The target was a DUF6950 family protein from Sphingomonas.

Target sequence: MHDLERRAQAVRATLSHWQGKPFAYGAVDCVKVGAWHLRQMGHHLTLGLAKAGTYRSAKGAKRALTKAGHDSVAAALLAGGLEQIPLAMALPGDLVLAEGSHGLESVGILIGNGAIAGFHEDAPDAGLQVIRLNSFAPVEAWRA

Starting minibinder sequence: MTEKQKELIDFLLDFMAGGAQPEAVKLMAKDLMDYIGAKKIIAYLEEQVEKGEYPEEAKRLLEAVKKLQ

Predicted starting complex, target first:
């Protein structure tokens, strides 16, 4: 499968599967969605959170990452074999990270047209949304 | 050229409309050229410049494809 086709299919699958589902830590959150999306991109990883037990808050998610052996989402991505890339080199389907609450990065998926698929923590009932790249304010990207 | 191939070019044009960097566009253009071939891509993009939804992005991608030939 060509890389652009792989990326287009994974982006469509992620939006179709997750869009409209209310945010819930440990079930429908940006790390869980990100891990699911990476599997659509052909990666065989869970970022450790599926095996680190349950959590119901941002602090709980951070503790679950630490229990899985990672200091951050970025550390989990690196351990999963992904490479950090310049933000300017991000392609559709790549992950982007932004500053989040309680020392936990917010995970977004670059989808095109200046947008990412992600969550607004201030509006958890809205679920996964299409967010303008500038509003998400990513600080780094990871090659999927 | 198949409808799936046209959809992939349109996907890249949409990505470019969002302000994609030239280096990222070059990576995707190379992938398209390996998949579809430069000749067919150029012909389709010339149509998109004239009557497509993303004429300016099509012009930029057309230039990138010609440089990569």
């Amino acid at each position: 499968m060509h890389d652009l086709e792989r990326r287009a299919q994974a982006v469509r699958a992620t939006l179709s599967h997750w869009q409209g589902k209310p945010f819930a830590y440990g079930a429908v959150d940006c790390v869980k969605v990100g891990a699911w999306h990476l599997r659509q991109m052909g990666h065989h990883l869970t970022l450790g959170l599926a095996k680190a037990g349950t959590y119901r808050s941002a602090k709980g998610a951070k503790r679950a990452l630490t229990k899985a052996g990672h200091d951050s989402v970025a550390a989990a991505l690196l351990a999963g074999g992904l490479e950090q890339i310049p933000l300017a080199m991000a392609l559709p389907g790549d992950l982007v990270l932004a500053e989040g609450s309680h020392g936990l990065e917010s995970v977004g998926i670059l989808i095109g047209n200046g947008a990412i698929a992600g969550f607004h923590e201030d509006a958890p009932d809205a679920g996964l949304q299409v967010i303008r790249l500038n509003s998400f304010a990513p600080v780094e990207a990871w090659r999927a | 050229m198949t409808e799936k191939q046209k959809e992939l070019i349109d996907f890249l044009l949409d990505f470019m409309a969002g302000g994609a960097q030239p280096e990222a566009v070059k990576l995707m253009a190379k992938d398209l050229m390996d998949y579809i071939g430069a000749k067919k891509i150029i012909a389709y993009l010339e149509e998109q410049v004239e009557k497509g939804e993303y004429p300016e992005e099509a012009k930029r991608l057309l230039e990138a494809v010609k440089k990569l030939q």

All structures and outcomes described here were predicted computationally, and none was tested by experiment.

## Design 1: positions 24 and 28

Swapping A to G at position 24 and M to F at position 28, both in the binder's second helix, was predicted to leave a weaker binder. In the parent, here the starting design, A24 had grazed target residues A88 to L91, and M28 had rested against the target's L4 and L91. The variant could not be placed reliably. Glycine may have loosened the helix, or the rigid ring may have fitted less well than flexible methionine.

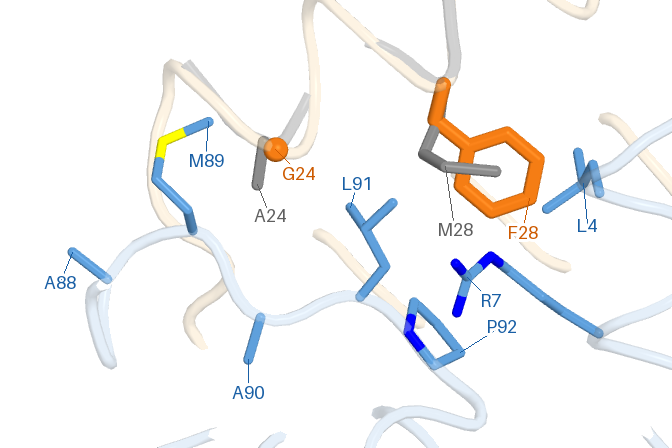
M to F at position 28 and A to G at position 24, overlaid on the parent's pose near target L4 and A88 to P92, with old side chains gray, new ones orange and target residues blue. Dashes in these pictures mark polar contacts in a single prediction; the text counts only contacts that most of the models share.

## Design 2: position 32

Changing L to F at position 32, in the second helix, rendered the binder less potent than the parent in the prediction. The leucine had lain against the target's L4, whereas phenylalanine yielded no dependable binding mode. Since both side chains are hydrophobic, size or shape was the likelier difficulty.

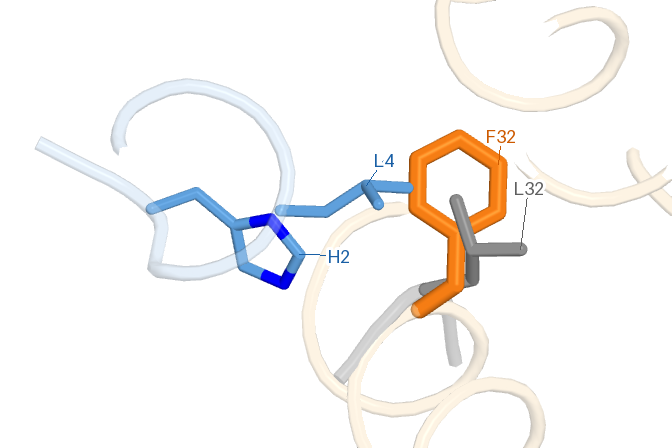
L to F at position 32, beside target H2 and L4.

## Design 3: positions 7 and 15

For E to K at position 7 and F to L at position 15, both in the first helix, predicted binding was lower. The binder's E7 had only brushed the target's R12, while F15 had covered target residues L91, P92, L110 and G112. The new complex was uncertain. Losing the broad ring from that nonpolar patch was a plausible cause, though a positive charge near the arginine could also have contributed.

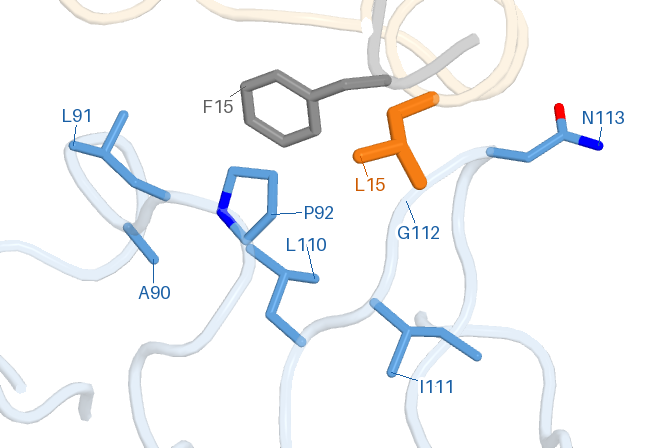
F to L at position 15, overlaid on the parent's pose near target L91, P92, L110 and G112.

## Design 4: positions 11 and 18

The computed result of F to L at position 11 and G to L at position 18 was weaker binding. On the parent's first helix, F11 had contacted the target's L4, A8 and P92, and G18 had skimmed its N113 and G114. No convincing arrangement emerged for the variant. Reduced hydrophobic coverage at one site could not be separated from added bulk at the other.

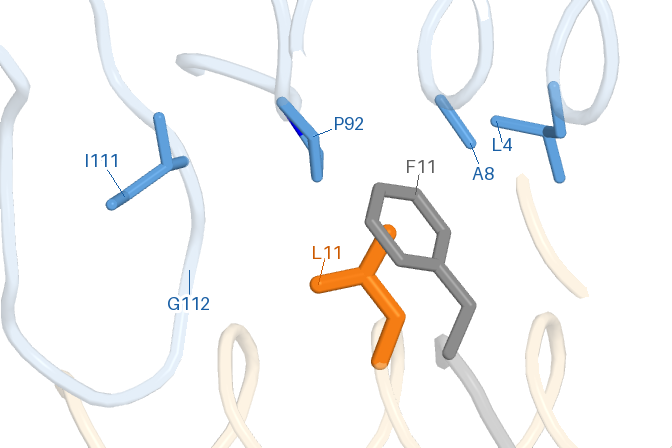
F to L at position 11, with target L4, A8 and P92.

## Design 5: position 12

Predicted affinity after the replacement of L to K at position 12 stood below that of the parent. This first-helix leucine had made only marginal contact with the target's L4, yet the lysine variant had no well-defined placement. A charge was perhaps costly beside that hydrophobic residue, or disturbed the binder's own packing.

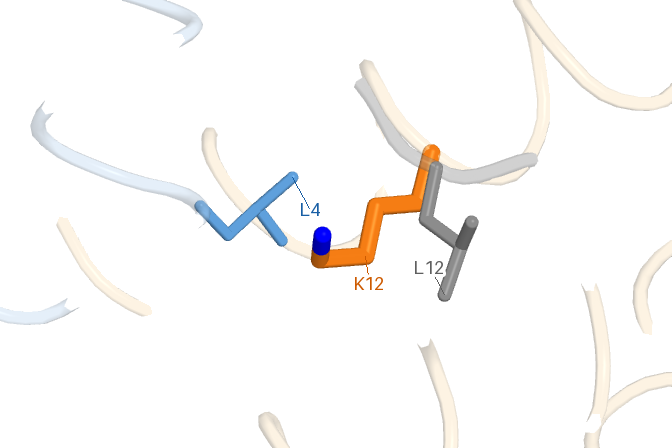
L to K at position 12, overlaid on the parent's pose beside target L4.

## Design 6: positions 17 and 32

As a variant of the parent, the design with A to L at position 17 and L to Y at position 32 was modelled as a weaker binder. The binder's A17 had scarcely reached the target's N113, and L32 had met the target's L4; the new contacts could not be assigned. The result echoed the earlier aromatic replacement at position 32, although position 17 may have shared responsibility.

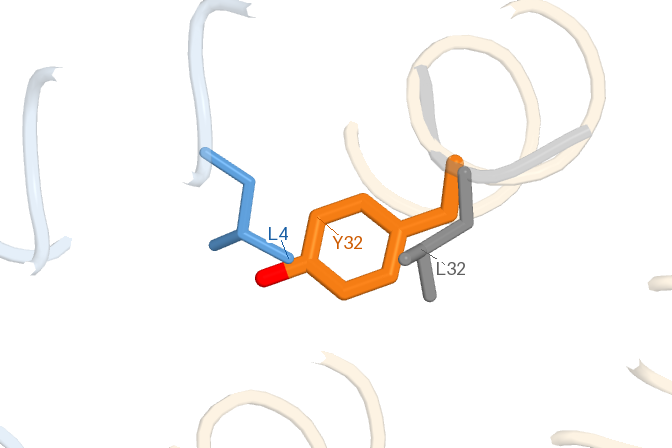
L to Y at position 32, overlaid on the parent's pose beside target L4.

## Design 7: position 15

Exchanging F to M at position 15 was expected to leave the binder weaker. The ring's contacts with target L91, P92, L110 and G112 gave way to an uncertain complex. Because this replacement was made alone, it suggested that hydrophobicity was insufficient here: a flexible chain apparently could not stand in for a flat, rigid ring.

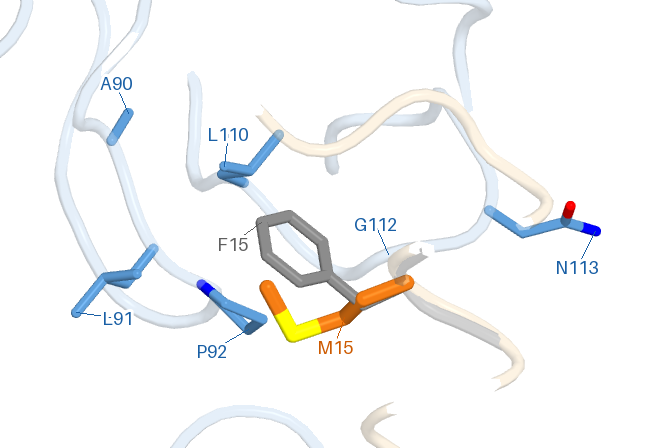
F to M at position 15, overlaid on the parent's pose near target L91, P92, L110 and G112.

## Design 8: position 24

The replacement of A to F at position 24 lowered the binder's predicted potency relative to the parent. Alanine had sat lightly against the target's A88, M89, A90 and L91, and the phenylalanine variant found no reliable position. Light contact need not mean spare room, and the ring may have been too large for the gap.

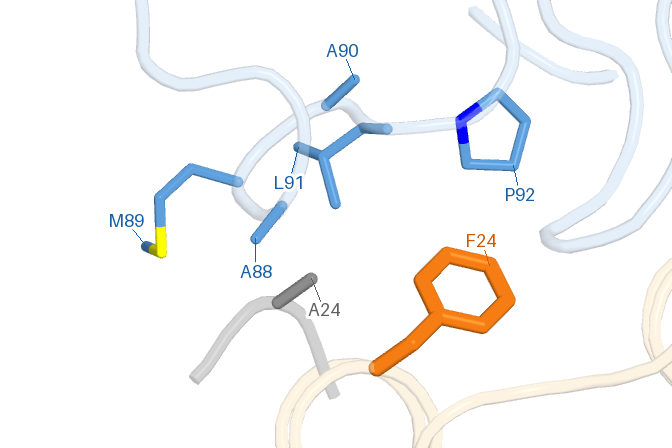
A to F at position 24, with target residues A88 to P92.

## Design 9: positions 15 and 18

For F to I at position 15 and G to V at position 18, modelled binding was lower. The parent's ring had occupied the target patch around P92 and L110, with the glycine close to target N113 and G114. The variant's contacts were unresolved. Both new residues branch next to the backbone, which helices accommodate less readily, and this may have compounded the loss of the ring.

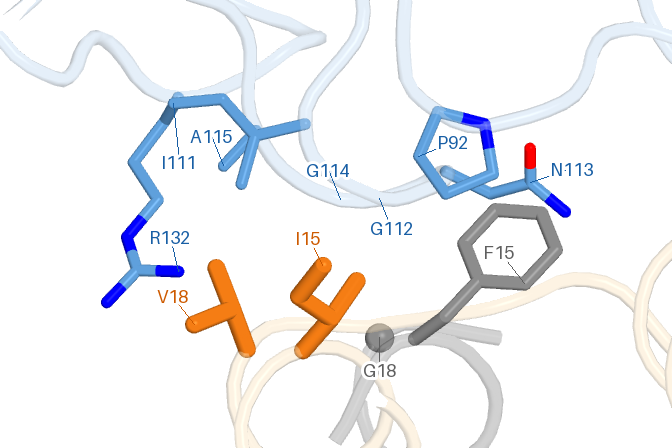
F to I at position 15 and G to V at position 18, near target P92 and I111 to A115.

## Design 10: positions 34 and 54

Computation for D to E at position 34 and Y to F at position 54 indicated tighter binding. The binder's D34, in the second helix, had grazed the target's H2, whereas E34 made no persistent contact; loop position 54 made none before or after. Elsewhere, binder D31 came to rest against target L4 but lost its hydrogen bond to that residue's backbone, and binder F11 lost contact with the same leucine. These shifts did not explain the gain. Both replacements were carried forward in the new parent.

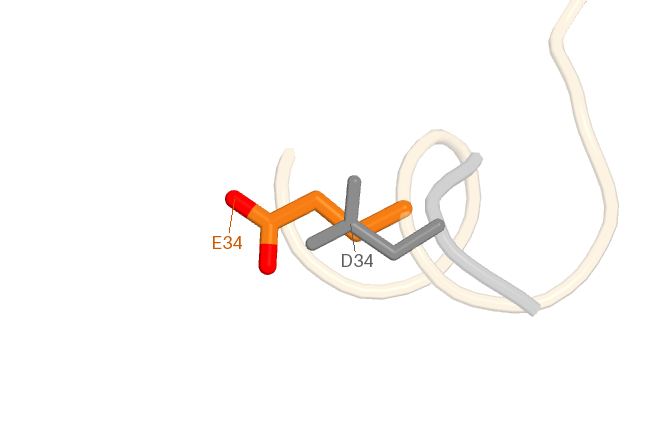
D to E at position 34, with no target residue close enough to be drawn.

## Design 11: positions 18 and 31

After G to L at position 18 and D to E at position 31, computed affinity fell below the parent's. The binder's L18 pressed against target N113 and G114, which glycine had only skimmed. Its E31, like the aspartate, hydrogen-bonded to target H2 and lay against H2 and L4. The contacts offered no clear reason for the decline, and neither replacement was kept.

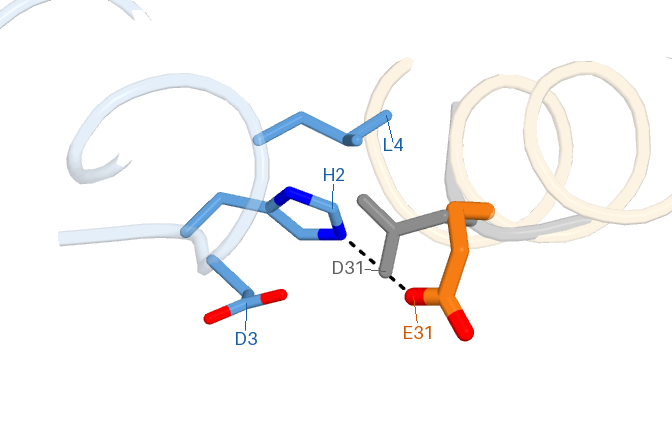
D to E at position 31, with target H2, D3 and L4.

## Design 12: positions 8 and 15

The variant carrying L to A at position 8 and F to L at position 15 was predicted to be a far weaker binder than the parent. Binder L8 had contacted the target's L4 and E5, while F15 had combined its nonpolar contacts with a main-chain hydrogen bond to target N113. No trustworthy complex remained, possibly because two hydrophobic supports along the first helix had shrunk at once.

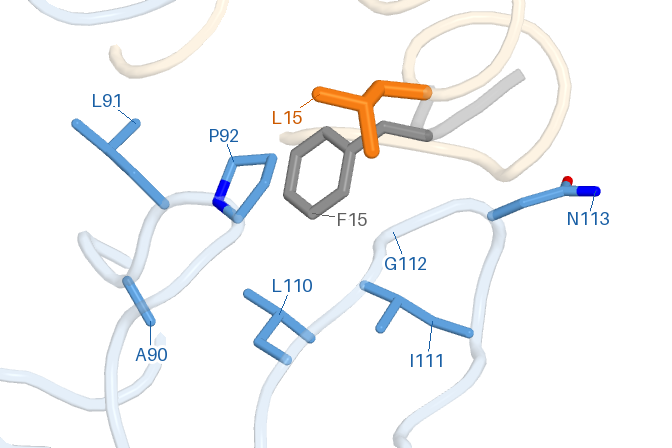
F to L at position 15, with target L91, P92 and L110 to N113.

## Design 13: positions 15 and 23

Swapping F to L at position 15 and E to T at position 23 left a much weaker binder in the prediction. The parent's E23, in the second helix, had leaned on target M89, which the shorter threonine might not reach. The variant's placement was uncertain. Leucine at position 15 had again accompanied a loss, though never as the sole replacement.

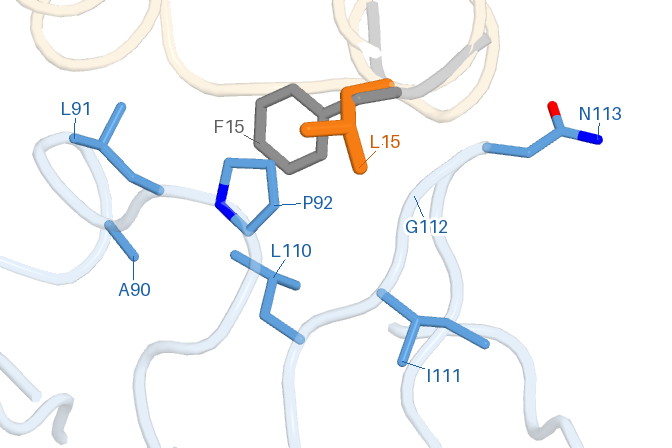
F to L at position 15, overlaid on the parent's pose near target A90 to P92 and L110 to N113.

## Design 14: positions 14 and 21

Changing D to K at position 14 and Q to D at position 21 rendered the modelled binder about as potent as the parent. Position 14, in the first helix, kept its backbone-to-backbone hydrogen bond with target N113, a bond that needs no particular side chain. Loop position 21 still touched target A88. The binder's D31 now also lay close to the like-charged D3 of the target. The parent was retained.

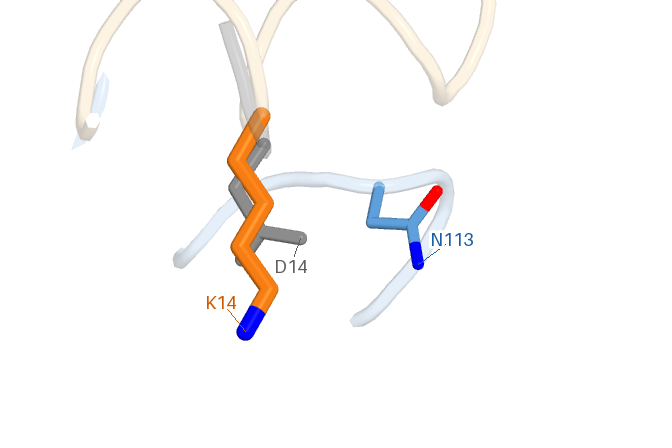
D to K at position 14, beside target N113.

## Design 15: position 31

For D to K at position 31, predicted binding was far higher. The aspartate had hydrogen-bonded to the target's H2 and contacted its H2 and L4. Lysine bonded to H2 through its own backbone, formed a salt bridge with target D3, and lay against target L4 and L91. It probably suited the site in two ways, with a positive tip complementing the acid and a long aliphatic stem meeting the leucines. This design became the parent.

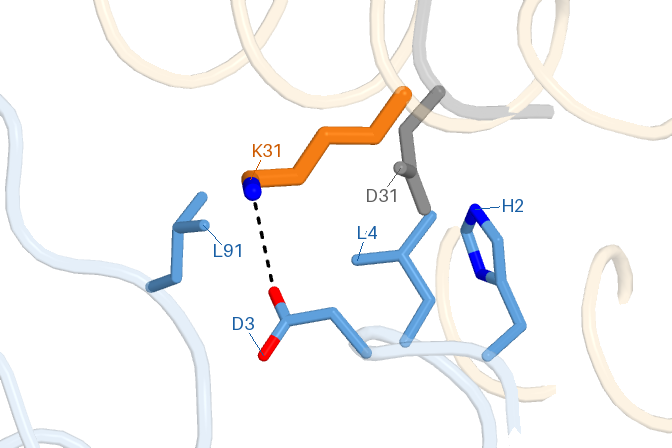
D to K at position 31, with target H2, D3, L4 and L91.

## Design 16: positions 18 and 31

The computed effect of G to N at position 18 and K to S at position 31 was weaker binding. Serine hydrogen-bonded to target H2 and touched L4, but lacked the salt bridge to D3 and the contact with L91. Asparagine only brushed target N113 and G114, and the backbone hydrogen bonds from binder positions 15 and 18 to N113 disappeared. Either set of losses could have mattered, and the parent stayed unchanged.

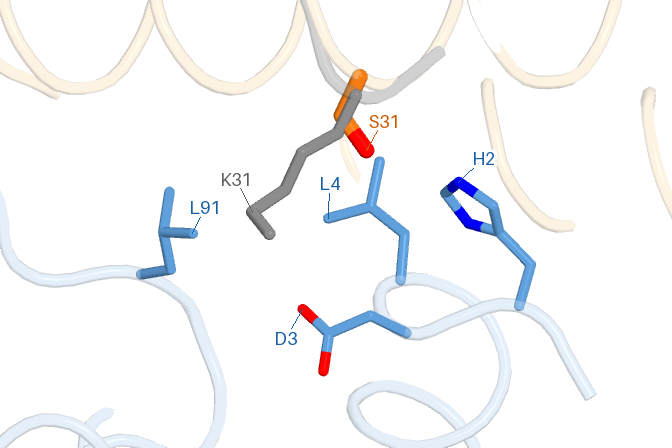
K to S at position 31, with target H2, D3, L4 and L91.

## Design 17: position 12

Expected affinity after L to R at position 12 stood far below the parent's. The binder's L12 by now rested against target L4, and with arginine the binder could not be positioned with confidence. Together with the earlier lysine, this suggested that a long, positively charged side chain was poorly tolerated in these hydrophobic surroundings.

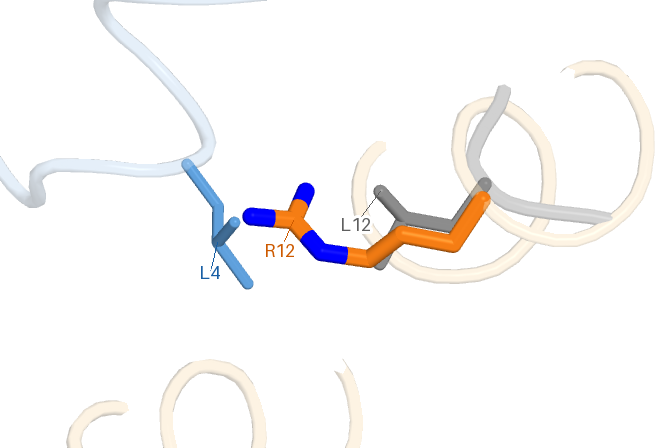
L to R at position 12, overlaid on the parent's pose beside target L4.

## Design 18: positions 30 and 53

As a variant of the parent, the design with K to E at position 30 and E to K at position 53 was predicted to be a stronger binder. Neither position, in the second helix and a loop respectively, made lasting contact with the target before or after, so contacts did not account for the result. Altered electrostatics within the binder was one possibility. Both replacements were carried forward.

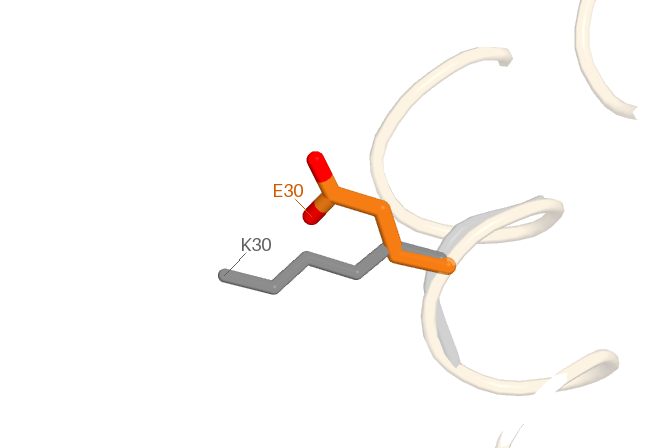
K to E at position 30, with no target residue near enough to be drawn.

## Design 19: positions 15 and 18

Exchanging F to Y at position 15 and G to S at position 18 was predicted to leave a far weaker binder. Tyrosine preserved the ring's contacts with target L91, P92, L110 and G112 and hydrogen-bonded to the backbone of target A90, but the main-chain bond to N113 was lost. Serine contacted target N113 and bonded to the backbone of G114, both of which glycine had merely grazed. The new bonds may not have repaid the cost of removing two hydroxyl groups from water, although neither replacement was isolated. The parent was kept.

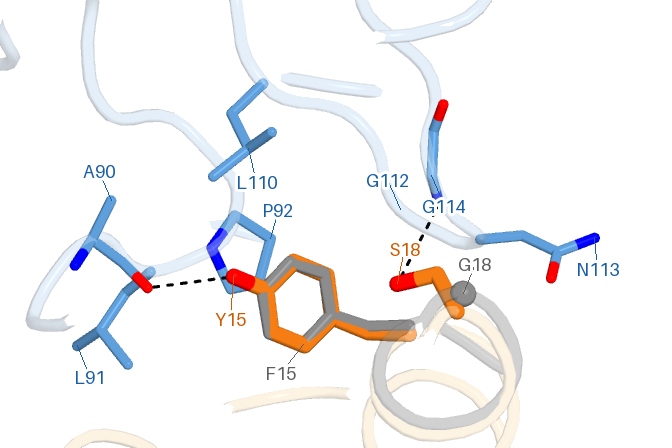
F to Y at position 15 and G to S at position 18, with target A90 to P92, L110 and G112 to G114.

## The final design and the target's preferences

Design 18 was the best overall, with predicted binding far stronger than at the start. It carried K to E at position 30, D to K at position 31, D to E at position 34, E to K at position 53 and Y to F at position 54, and its interface was modelled with confidence.

Final sequence: MTEKQKELIDFLLDFMAGGAQPEAVKLMAEKLMEYIGAKKIIAYLEEQVEKGKFPEEAKRLLEAVKKLQ

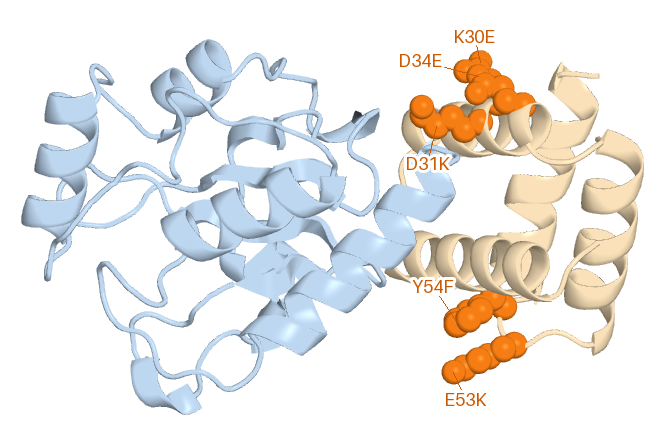
The final complex, with the target pale blue, the binder pale orange and side chains that differ from the start as orange spheres.

The predictions favored a hydrophobic face spread over two binder helices. On the first, L8 and L12 met target L4, F11 met target A8, V11 and P92, and F15 covered the target patch of L91, P92, L110 and G112, while the backbone at positions 14 and 15 bonded to target N113. On the second, L27 and M28 met target L91, and L32 met target L4. At the edges, binder Q21 and E23 lay against the target's A88 and M89 region, and binder Y35 hydrogen-bonded to target E5. The clearest single gain came from lysine at position 31, opposite the target's acidic D3.

The predictions also favored keeping phenylalanine at position 15, and avoiding positive charge at position 12 and aromatic bulk at positions 24 and 32. Glycine was the safer choice at position 18, although it was only ever replaced alongside another residue.